# Antibody substitutions against a WGR domain-containing protein

The target was a WGR domain-containing protein from a marine sediment metagenome.

Target sequence: MTRLVVCRASETDTGNHYHREGEKRFYVTIIRDTRVGFLLGPYSNHQEAVDHVEHGRKLATGADFWADFDSFGTVSLPAEVSKRTVFGS

Starting antibody Fv, with each chain numbered sequentially: VH: EVQLVQSGPEVKKPGASIKVSCRASGYTFTKYYITWVRQAPGQGLEWMGWIDPDDGDTNSAQKFQGRVTMTTDTSTSTAYMEVRSLRSDDTAVYYCARGKKTLGFLTDIDYWGQGTLVTVSS VL: DIVMTQSPLSLPVTLGQPASISCRSSRGPRNPRPPSRLNWFQQRPGQSPRRLIHNVSTRASGVPDRFSGSGSRTDFTLKISRVEAEDVGVYYCMQILDELATFGQGTKVEIK

The predicted pose of the binder on its target:
């Protein structure tokens, strides 16, 4: 199973081979160095993921206080891509 | 007490495969990675890859991609590492080691198994 | 590819004297804070590696305080303040970056 390296954080473009078609799922992410971790989700719309970014940051910092130095954001993936998250939805 | 107990030494011919086992105890198996490291006689440590027992995800060093398969059996808390198409330069002690998983990232390698000597004799 | 370079590769030391081992990475983390994921391992003759130091400077449980680690980003040092006979072995640094673990070549410490 290939680990995702980076996905574009866009409501209109996912940056994979299905990026302009189909239903999308949205996730809260942590970015450490060149790696992207998936903290929360999936969510059915971008705003729901955005609304959970701060919650994701607090959970991450609680689990690893060094996460305070990481970046947090959102990404979208095609709905057929199933992505495990650290904290669930 | 965290323990990683590996299978015993093996002698193999070139072209064969080897599957090394690593039985974990003393911690929650699915909360940590299992990493694999080898050491050829008189040489240094060489990282091979890790497996996440929680979902079966793996990451292997490029040198080993295509020849190495890592698996786990969560019911027995056992990890396995298989090397196919063995060559004489695959002769080494193979170690499993526990990898700390923090926020889905590998952040540490702490406890090591006793090692498994695999000898590939031509 | 990340390369970890240790210096020296062979380190004969007089009992009771200090020892210092250097480790340099060809690539460091993009964010220089927090501490790097840099470990030191000790491998005594005929044994499995044992973790001495993690996160640059944190001693593992049961490791004597004569061992200390320091450094940042790409340049790291392991020090033994007073070498004892039981410290004979090979010492490895290891960096974790981008989900990859990379070991240095090892430094053989022996009593002269």

All structures and binding effects described here came from computer prediction, not from laboratory measurement.

## The heavy-chain loops

The first mutant carried VH Asp57→Met, at a CDR-H2 position with no consistent target contact. The substitution likely left complex formation unaffected in the predictions, and the starting design remained the template. Met57 only grazed the target's Lys83, which suggested that this position was too peripheral to matter much.

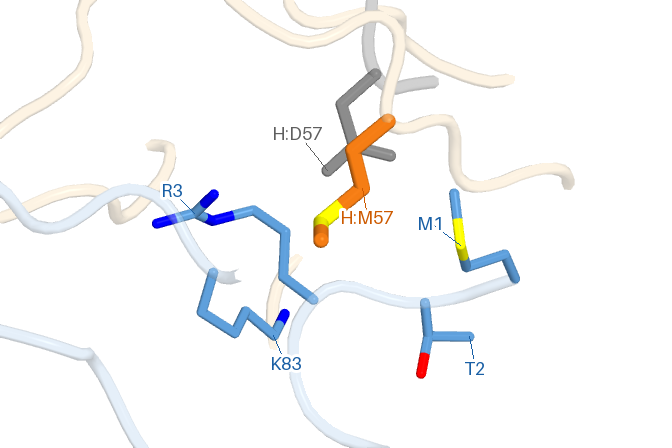
VH Asp57→Met near target Met1, Thr2, Arg3 and Lys83, with the old side chain in gray, the new one in orange and target residues in blue. Only one of the repeated predictions is pictured each time, with dashes for its possible hydrogen bonds; the text follows the consensus of the predictions, so the two can differ.

Next came VH Asp57→Met + Phe105→Met. Phe105, in CDR-H3, had rested against target Ile30, Arg32, Arg35, Val36 and Gly37, a patch of β-strand. With this pair in place, the binder was predicted to bind far worse, and no reliable complex emerged. Since Met57 alone had been harmless, suspicion fell on Met105, whose flexible chain probably could not replace a flat ring.

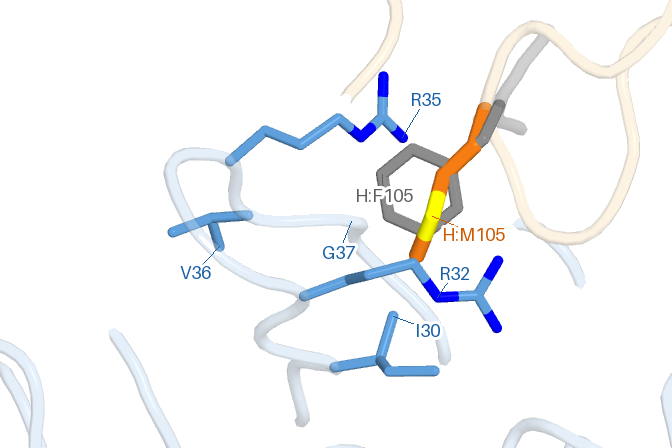
VH Phe105→Met with target Ile30, Arg32, Arg35, Val36 and Gly37.

## The loops at target Asp33 and Arg84

VL Arg30→His changed a CDR-L1 residue whose backbone hydrogen-bonded to target Asp33. Predicted binding was unaffected, so the template stayed. His30 kept that bond and also leaned against Asp33. A backbone interaction can survive a change of side chain, which may explain the tolerance.

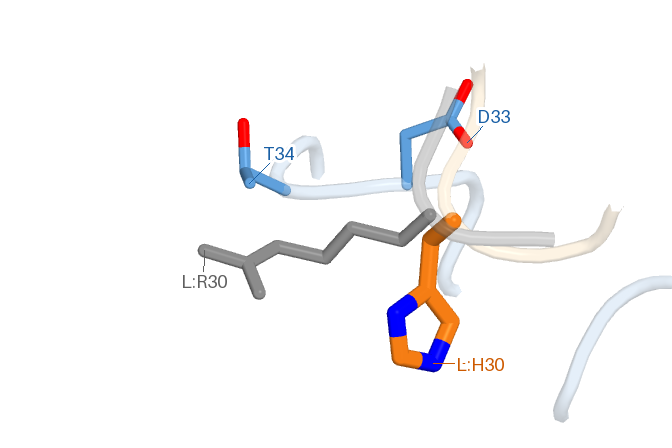
VL Arg30→His beside target Asp33 and Thr34.

VH Asp55→Arg reversed a charge in CDR-H2, where the aspartate had only brushed target Arg84. I'd call it neutral for predicted binding, and it was not kept. Arg55 lay against Arg84 and hydrogen-bonded to the backbone of target Thr85, but it also brought two positive charges together. The gains and the repulsion may have cancelled.

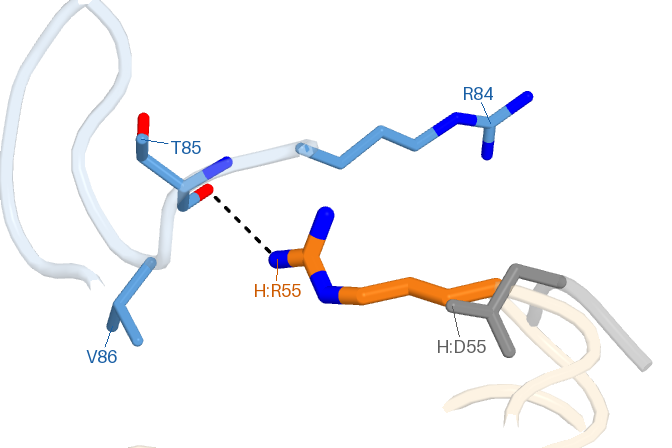
VH Asp55→Arg with target Arg84, Thr85 and Val86.

VL Asp98→Phe replaced a CDR-L3 residue that touched target Thr34 and hydrogen-bonded to its side chain and backbone. The substitution likely favored complex formation, according to the model, and this mutant became the template.

Phe98 sat against target Asp33 instead, bonding to it through the backbone. Elsewhere, VH Trp50 met target Arg35, while VL Pro35 gained contact with target Phe65 and a backbone hydrogen bond to Trp66. Removing a negative charge near Asp33 and adding a ring of suitable size may have let the antibody settle more closely.

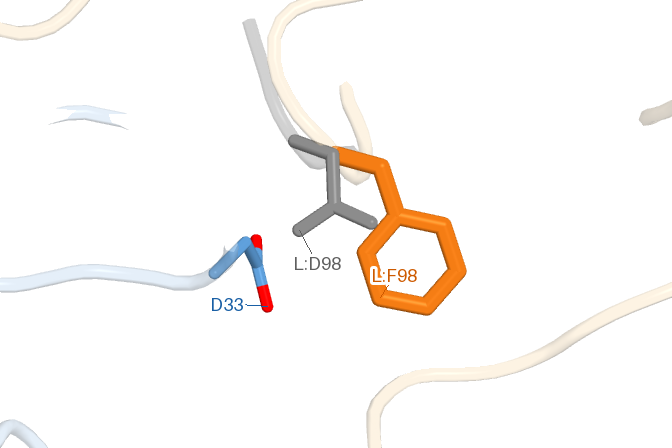
VL Asp98→Phe at target Asp33, with the old binder laid onto the new pose.

VL Glu99→Asp shortened the neighboring side chain, which had hydrogen-bonded to target Thr34 and the backbone of Arg35 while lying against Arg35. With it in place, the modelled binder plausibly bound about the same, and Glu99 stayed. Asp99 gave up those hydrogen bonds but formed a salt bridge with Arg35, apparently an even trade.

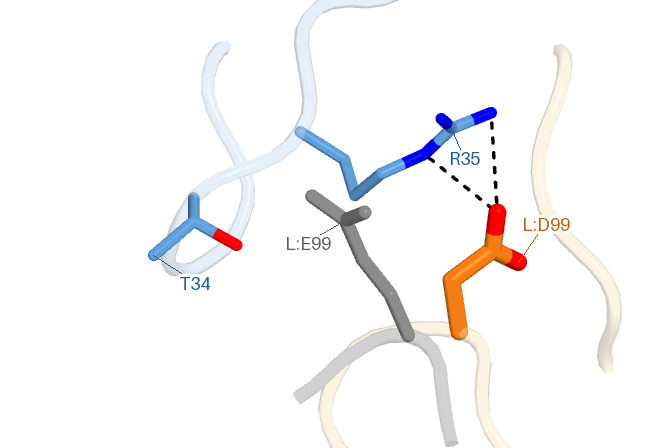
VL Glu99→Asp next to target Thr34 and Arg35.

## CDR-H3 and CDR-L1 across the strands and helices

VH Phe105→Pro removed the ring that covered target Ile30, Arg32, Arg35 and Gly37 in the template. Predicted binding was greatly diminished, and the model could not place the antibody with confidence. Proline has little reach and restricts the backbone, so it may have both uncovered the patch and distorted the loop.

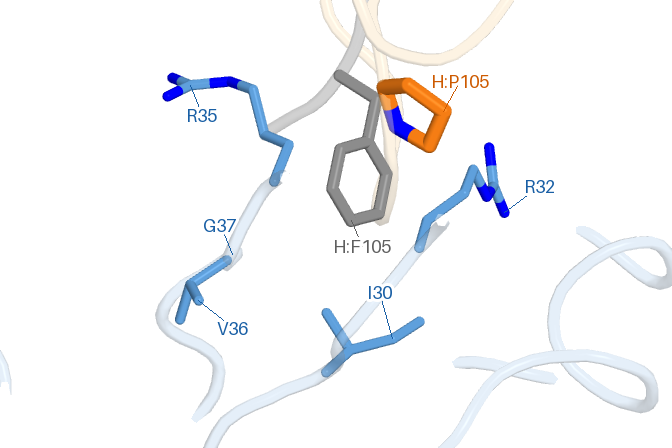
VH Phe105→Pro laid onto the template's pose, with target Ile30, Arg32, Arg35, Val36 and Gly37.

Another mutant combined VH Tyr33→Ser + Leu103→Trp. Tyr33, in CDR-H1, had been in faint contact with target Arg35, while Leu103, in CDR-H3, nestled against target Ala60, Asp64 and Phe87. I'd call the pair a heavy loser for predicted binding, with no trustworthy pose to inspect. Tryptophan may have been too bulky, or losing tyrosine may have left the loops less supported. The two effects could not be separated.

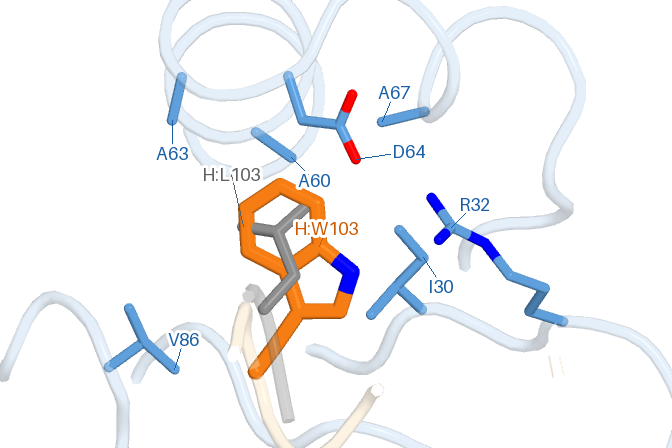
VH Leu103→Trp among target Ile30, Arg32, Ala60, Ala63, Asp64, Ala67 and Val86.

VL Arg30→Pro + Pro34→Arg swapped two residues within CDR-L1. In this template, Arg30 formed a salt bridge with target Asp33, and Pro34 lay on target Trp66 and Phe69. The swap likely favored formation of the modelled complex and was carried forward.

Arg34 took over the salt bridge and still touched Phe69, although it came close to the positive target Arg32. Pro30 rested on Asp33. VL Asn31 hydrogen-bonded to the backbone of Phe69, and VL Pro35 shifted toward that residue, losing its Phe65 contact and Trp66 hydrogen bond. VH Asp54 gained a backbone hydrogen bond to target Arg84. Position 34 may have been a better perch for arginine, though neither substitution was tested alone.

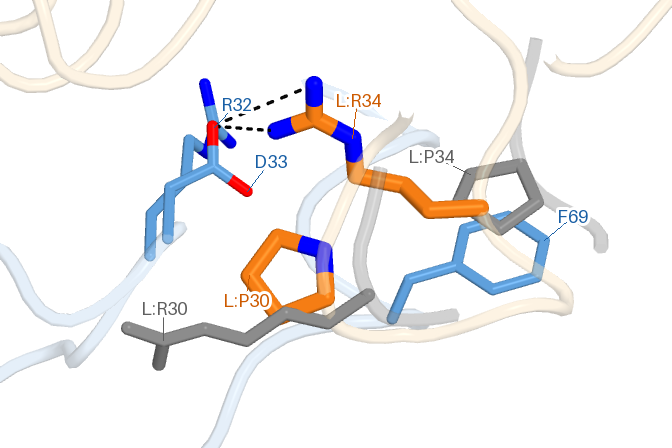
VL Arg30→Pro + Pro34→Arg with target Arg32, Asp33 and Phe69, the old binder laid onto the new pose.

VH Leu103→Arg put a charge where leucine met target Ala60, Asp64 and Phe87. With it in place, the binder was expected to bind far worse, and no dependable pose was found. Pairing with Asp64 might have looked attractive, but the spot probably needed a compact, nonpolar side chain.

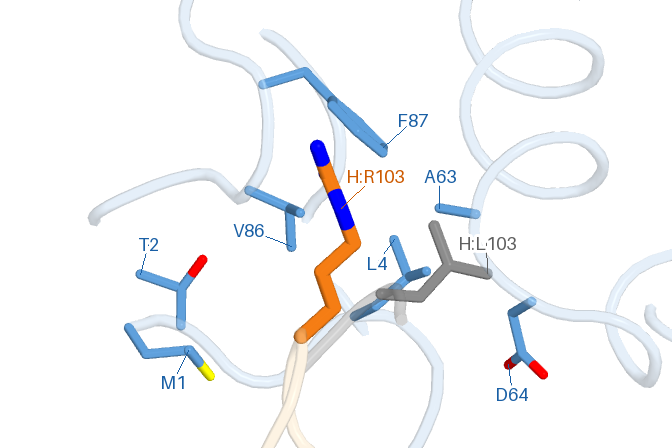
VH Leu103→Arg with target Met1, Thr2, Leu4, Ala63, Asp64, Val86 and Phe87.

VH Thr102→Ser removed a methyl group from the adjacent CDR-H3 residue, which had pressed against target Asp64. Computed binding was enhanced, and the mutant became the template.

Ser102 hydrogen-bonded to Asp64, perhaps because the smaller side chain could aim its hydroxyl more freely. VL Arg34 gained contact with target Trp66, and VL Phe98 made its backbone bond to target Asp33. The gain came despite VL Arg37 losing its salt bridge to Asp64 and VL Asn55 leaving Trp66.

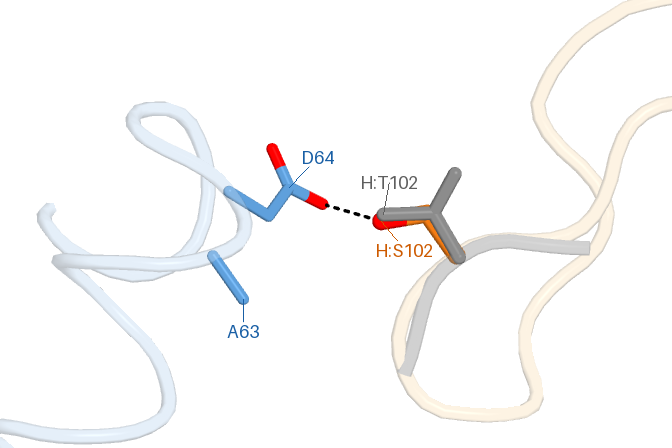
VH Thr102→Ser beside target Ala63 and Asp64.

## Around target Arg32 and Asp33

VH Phe105→Trp + VL Arg34→Asn altered both chains. Phe105 had covered target Ile30, Arg32, Arg35 and Val36. Arg34 had paired with target Asp33, near Arg32, and rested on Trp66 and Phe69. I'd call this combination a major loser for predicted binding.

Trp105 still covered much the same patch. Asn34 touched Arg32 and hydrogen-bonded to Asp33, but reached neither aromatic residue. VL Asn31 and Pro35 also let go of Phe69, and VL Arg37 of Trp66. A weakened CDR-L1 grip was a plausible cause, but the larger ring at 105 could have contributed.

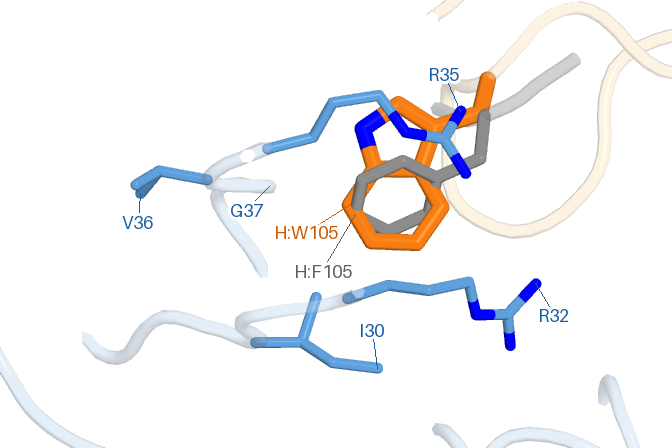
VH Phe105→Trp against target Ile30, Arg32, Arg35, Val36 and Gly37.

VL Phe98→Trp enlarged a residue that lay against target Asp33 and bonded to it through the backbone. The prediction was that it strongly disfavored complex formation. Trp98 kept the same interactions, so the contacts did not explain the drop. The bigger ring may simply have been harder to accommodate.

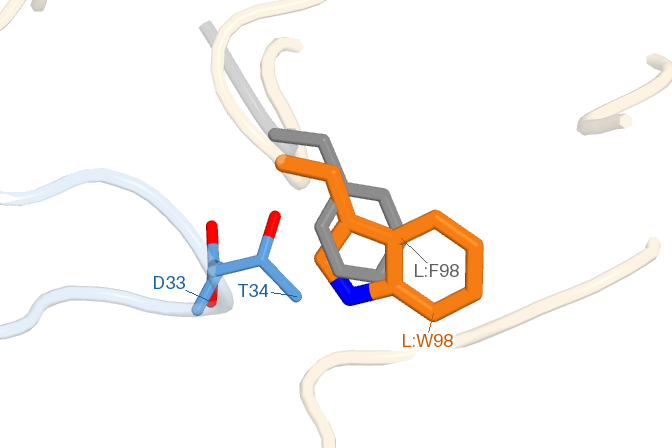
VL Phe98→Trp near target Asp33 and Thr34.

VL Arg34→Trp replaced the arginine that sat near target Arg32 and linked Asp33 to Trp66 and Phe69. With it in place, the modelled binder plausibly bound far worse.

Trp34 touched only Phe69. VL Asn31 and Pro35 lost their hold on that residue, and VL Phe98 lost its bond to Asp33. New contacts from VH Asp54 to target Arg84 and VH Asp55 to target Lys83 did not compensate. With Arg30 already gone, the salt bridge from position 34 was probably worth more than relief from the repulsion by Arg32.

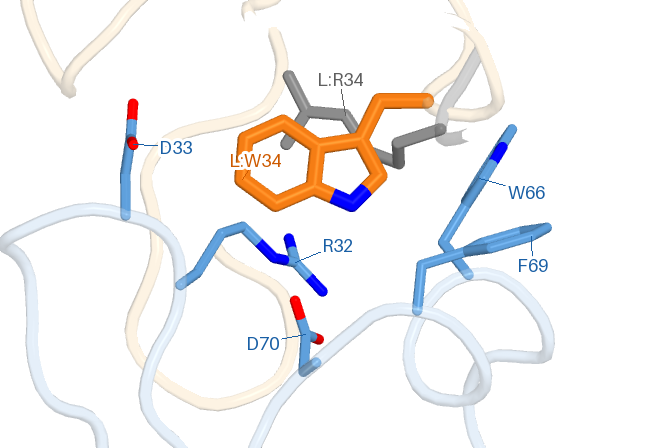
VL Arg34→Trp with target Arg32, Asp33, Trp66, Phe69 and Asp70.

## The helical face, the rim and the strand patch

VH Leu103→Asn put a polar group of similar size where leucine contacted target Ala60, Asp64 and Phe87. Predicted binding was diminished, and the template was unchanged.

Asn103 touched Ala60 and hydrogen-bonded to its backbone, but lost Asp64 and Phe87. VH Ser102 also lost its bond to Asp64, and VL Arg34 left target Trp66, while VL Arg37 and Asn55 regained their earlier contacts. The new hydrogen bond apparently could not make up for leucine's nonpolar fit.

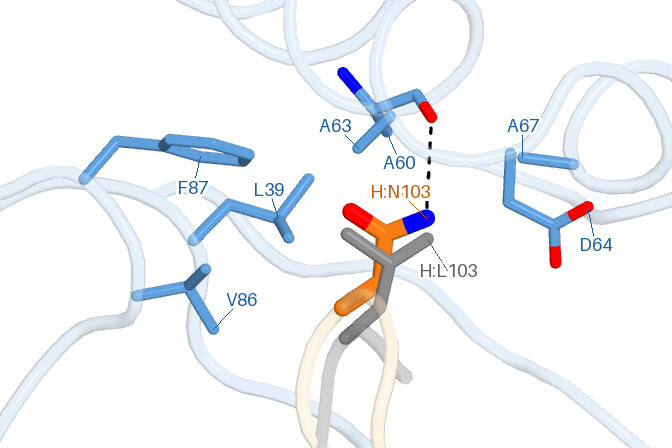
VH Leu103→Asn among target Leu39, Ala60, Ala63, Asp64, Ala67, Val86 and Phe87.

VH Asp55→Asn + VL Ser36→Leu changed two rim residues, which had only skimmed target Arg84 and Trp66, respectively. I'd call the pair a severe loser for computed binding.

Neither new residue held a consistent contact. VL Arg34 moved off Trp66 to bond with the backbone of target Phe69 and form a salt bridge with target Asp70, and VL Phe98 lost its bond to target Asp33. Leu36 may have reshaped CDR-L1, given that position 55 had tolerated arginine earlier, but neither substitution was isolated.

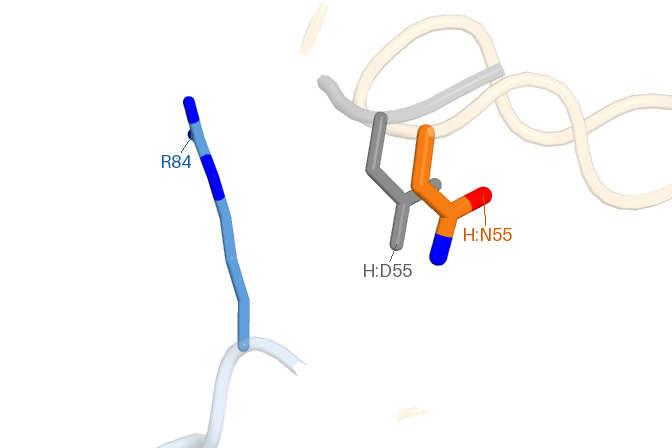
VH Asp55→Asn near target Arg84.

VH Phe105→Leu kept a hydrophobic side chain on the patch of target Ile30, Arg32, Arg35 and Val36. It likely disfavored complex formation by a wide margin in the model.

Leu105 reached only Arg32, and VL Arg34 lost target Trp66. Contacts gained elsewhere (VH Asp57 with target Lys83, VH Leu103 with target Leu39, VL Asn55 with Trp66) did not rescue it. Hydrophobicity alone seemed insufficient without the breadth of the phenyl ring.

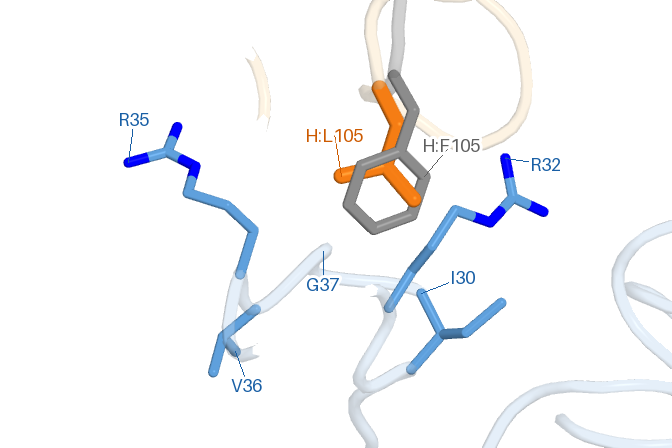
VH Phe105→Leu with target Ile30, Arg32, Arg35, Val36 and Gly37.

## What the target wants from a binder

The best design carried VH Thr102→Ser and VL Arg30→Pro + Pro34→Arg + Asp98→Phe. It had a confidently modelled interface and was predicted to bind far better than the starting antibody.

Final sequence: VH: EVQLVQSGPEVKKPGASIKVSCRASGYTFTKYYITWVRQAPGQGLEWMGWIDPDDGDTNSAQKFQGRVTMTTDTSTSTAYMEVRSLRSDDTAVYYCARGKKSLGFLTDIDYWGQGTLVTVSS VL: DIVMTQSPLSLPVTLGQPASISCRSSRGPPNPRRPSRLNWFQQRPGQSPRRLIHNVSTRASGVPDRFSGSGSRTDFTLKISRVEAEDVGVYYCMQILFELATFGQGTKVEIK

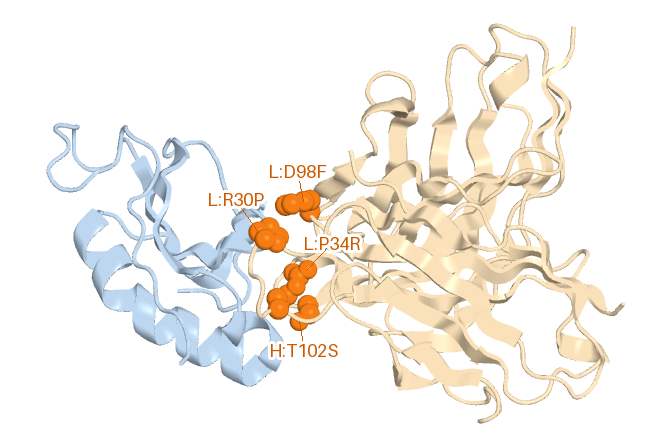
The whole final complex, with the target in pale blue, the binder in pale orange and the side chains that differ from the start as orange spheres.

In CDR-H3, the predictions favored phenylalanine at VH 105 to cover the target's strand patch, leucine at VH 103 against target Ala60, Asp64 and Phe87, and serine at VH 102 to hydrogen-bond with Asp64. Every mutant that replaced Phe105 or Leu103 fared worse.

In the light chain, they favored phenylalanine at VL 98 beside target Asp33, and arginine at VL 34, introduced together with Pro30, to link Asp33 with target Trp66 and Phe69. VL Asn31, Arg33, Pro35 and Arg37 completed the hold on that aromatic pair. VH Asp54 supplied a salt bridge to target Arg84, though it was never varied. Single substitutions at VH 55, VH 57 and VL 99 made little difference.

The predictions argued against polar or charged residues at VH 103, smaller nonaromatic ones at VH 105, tryptophan at VL 34 or 98, and changes that drew CDR-L1 away from target Trp66 and Phe69.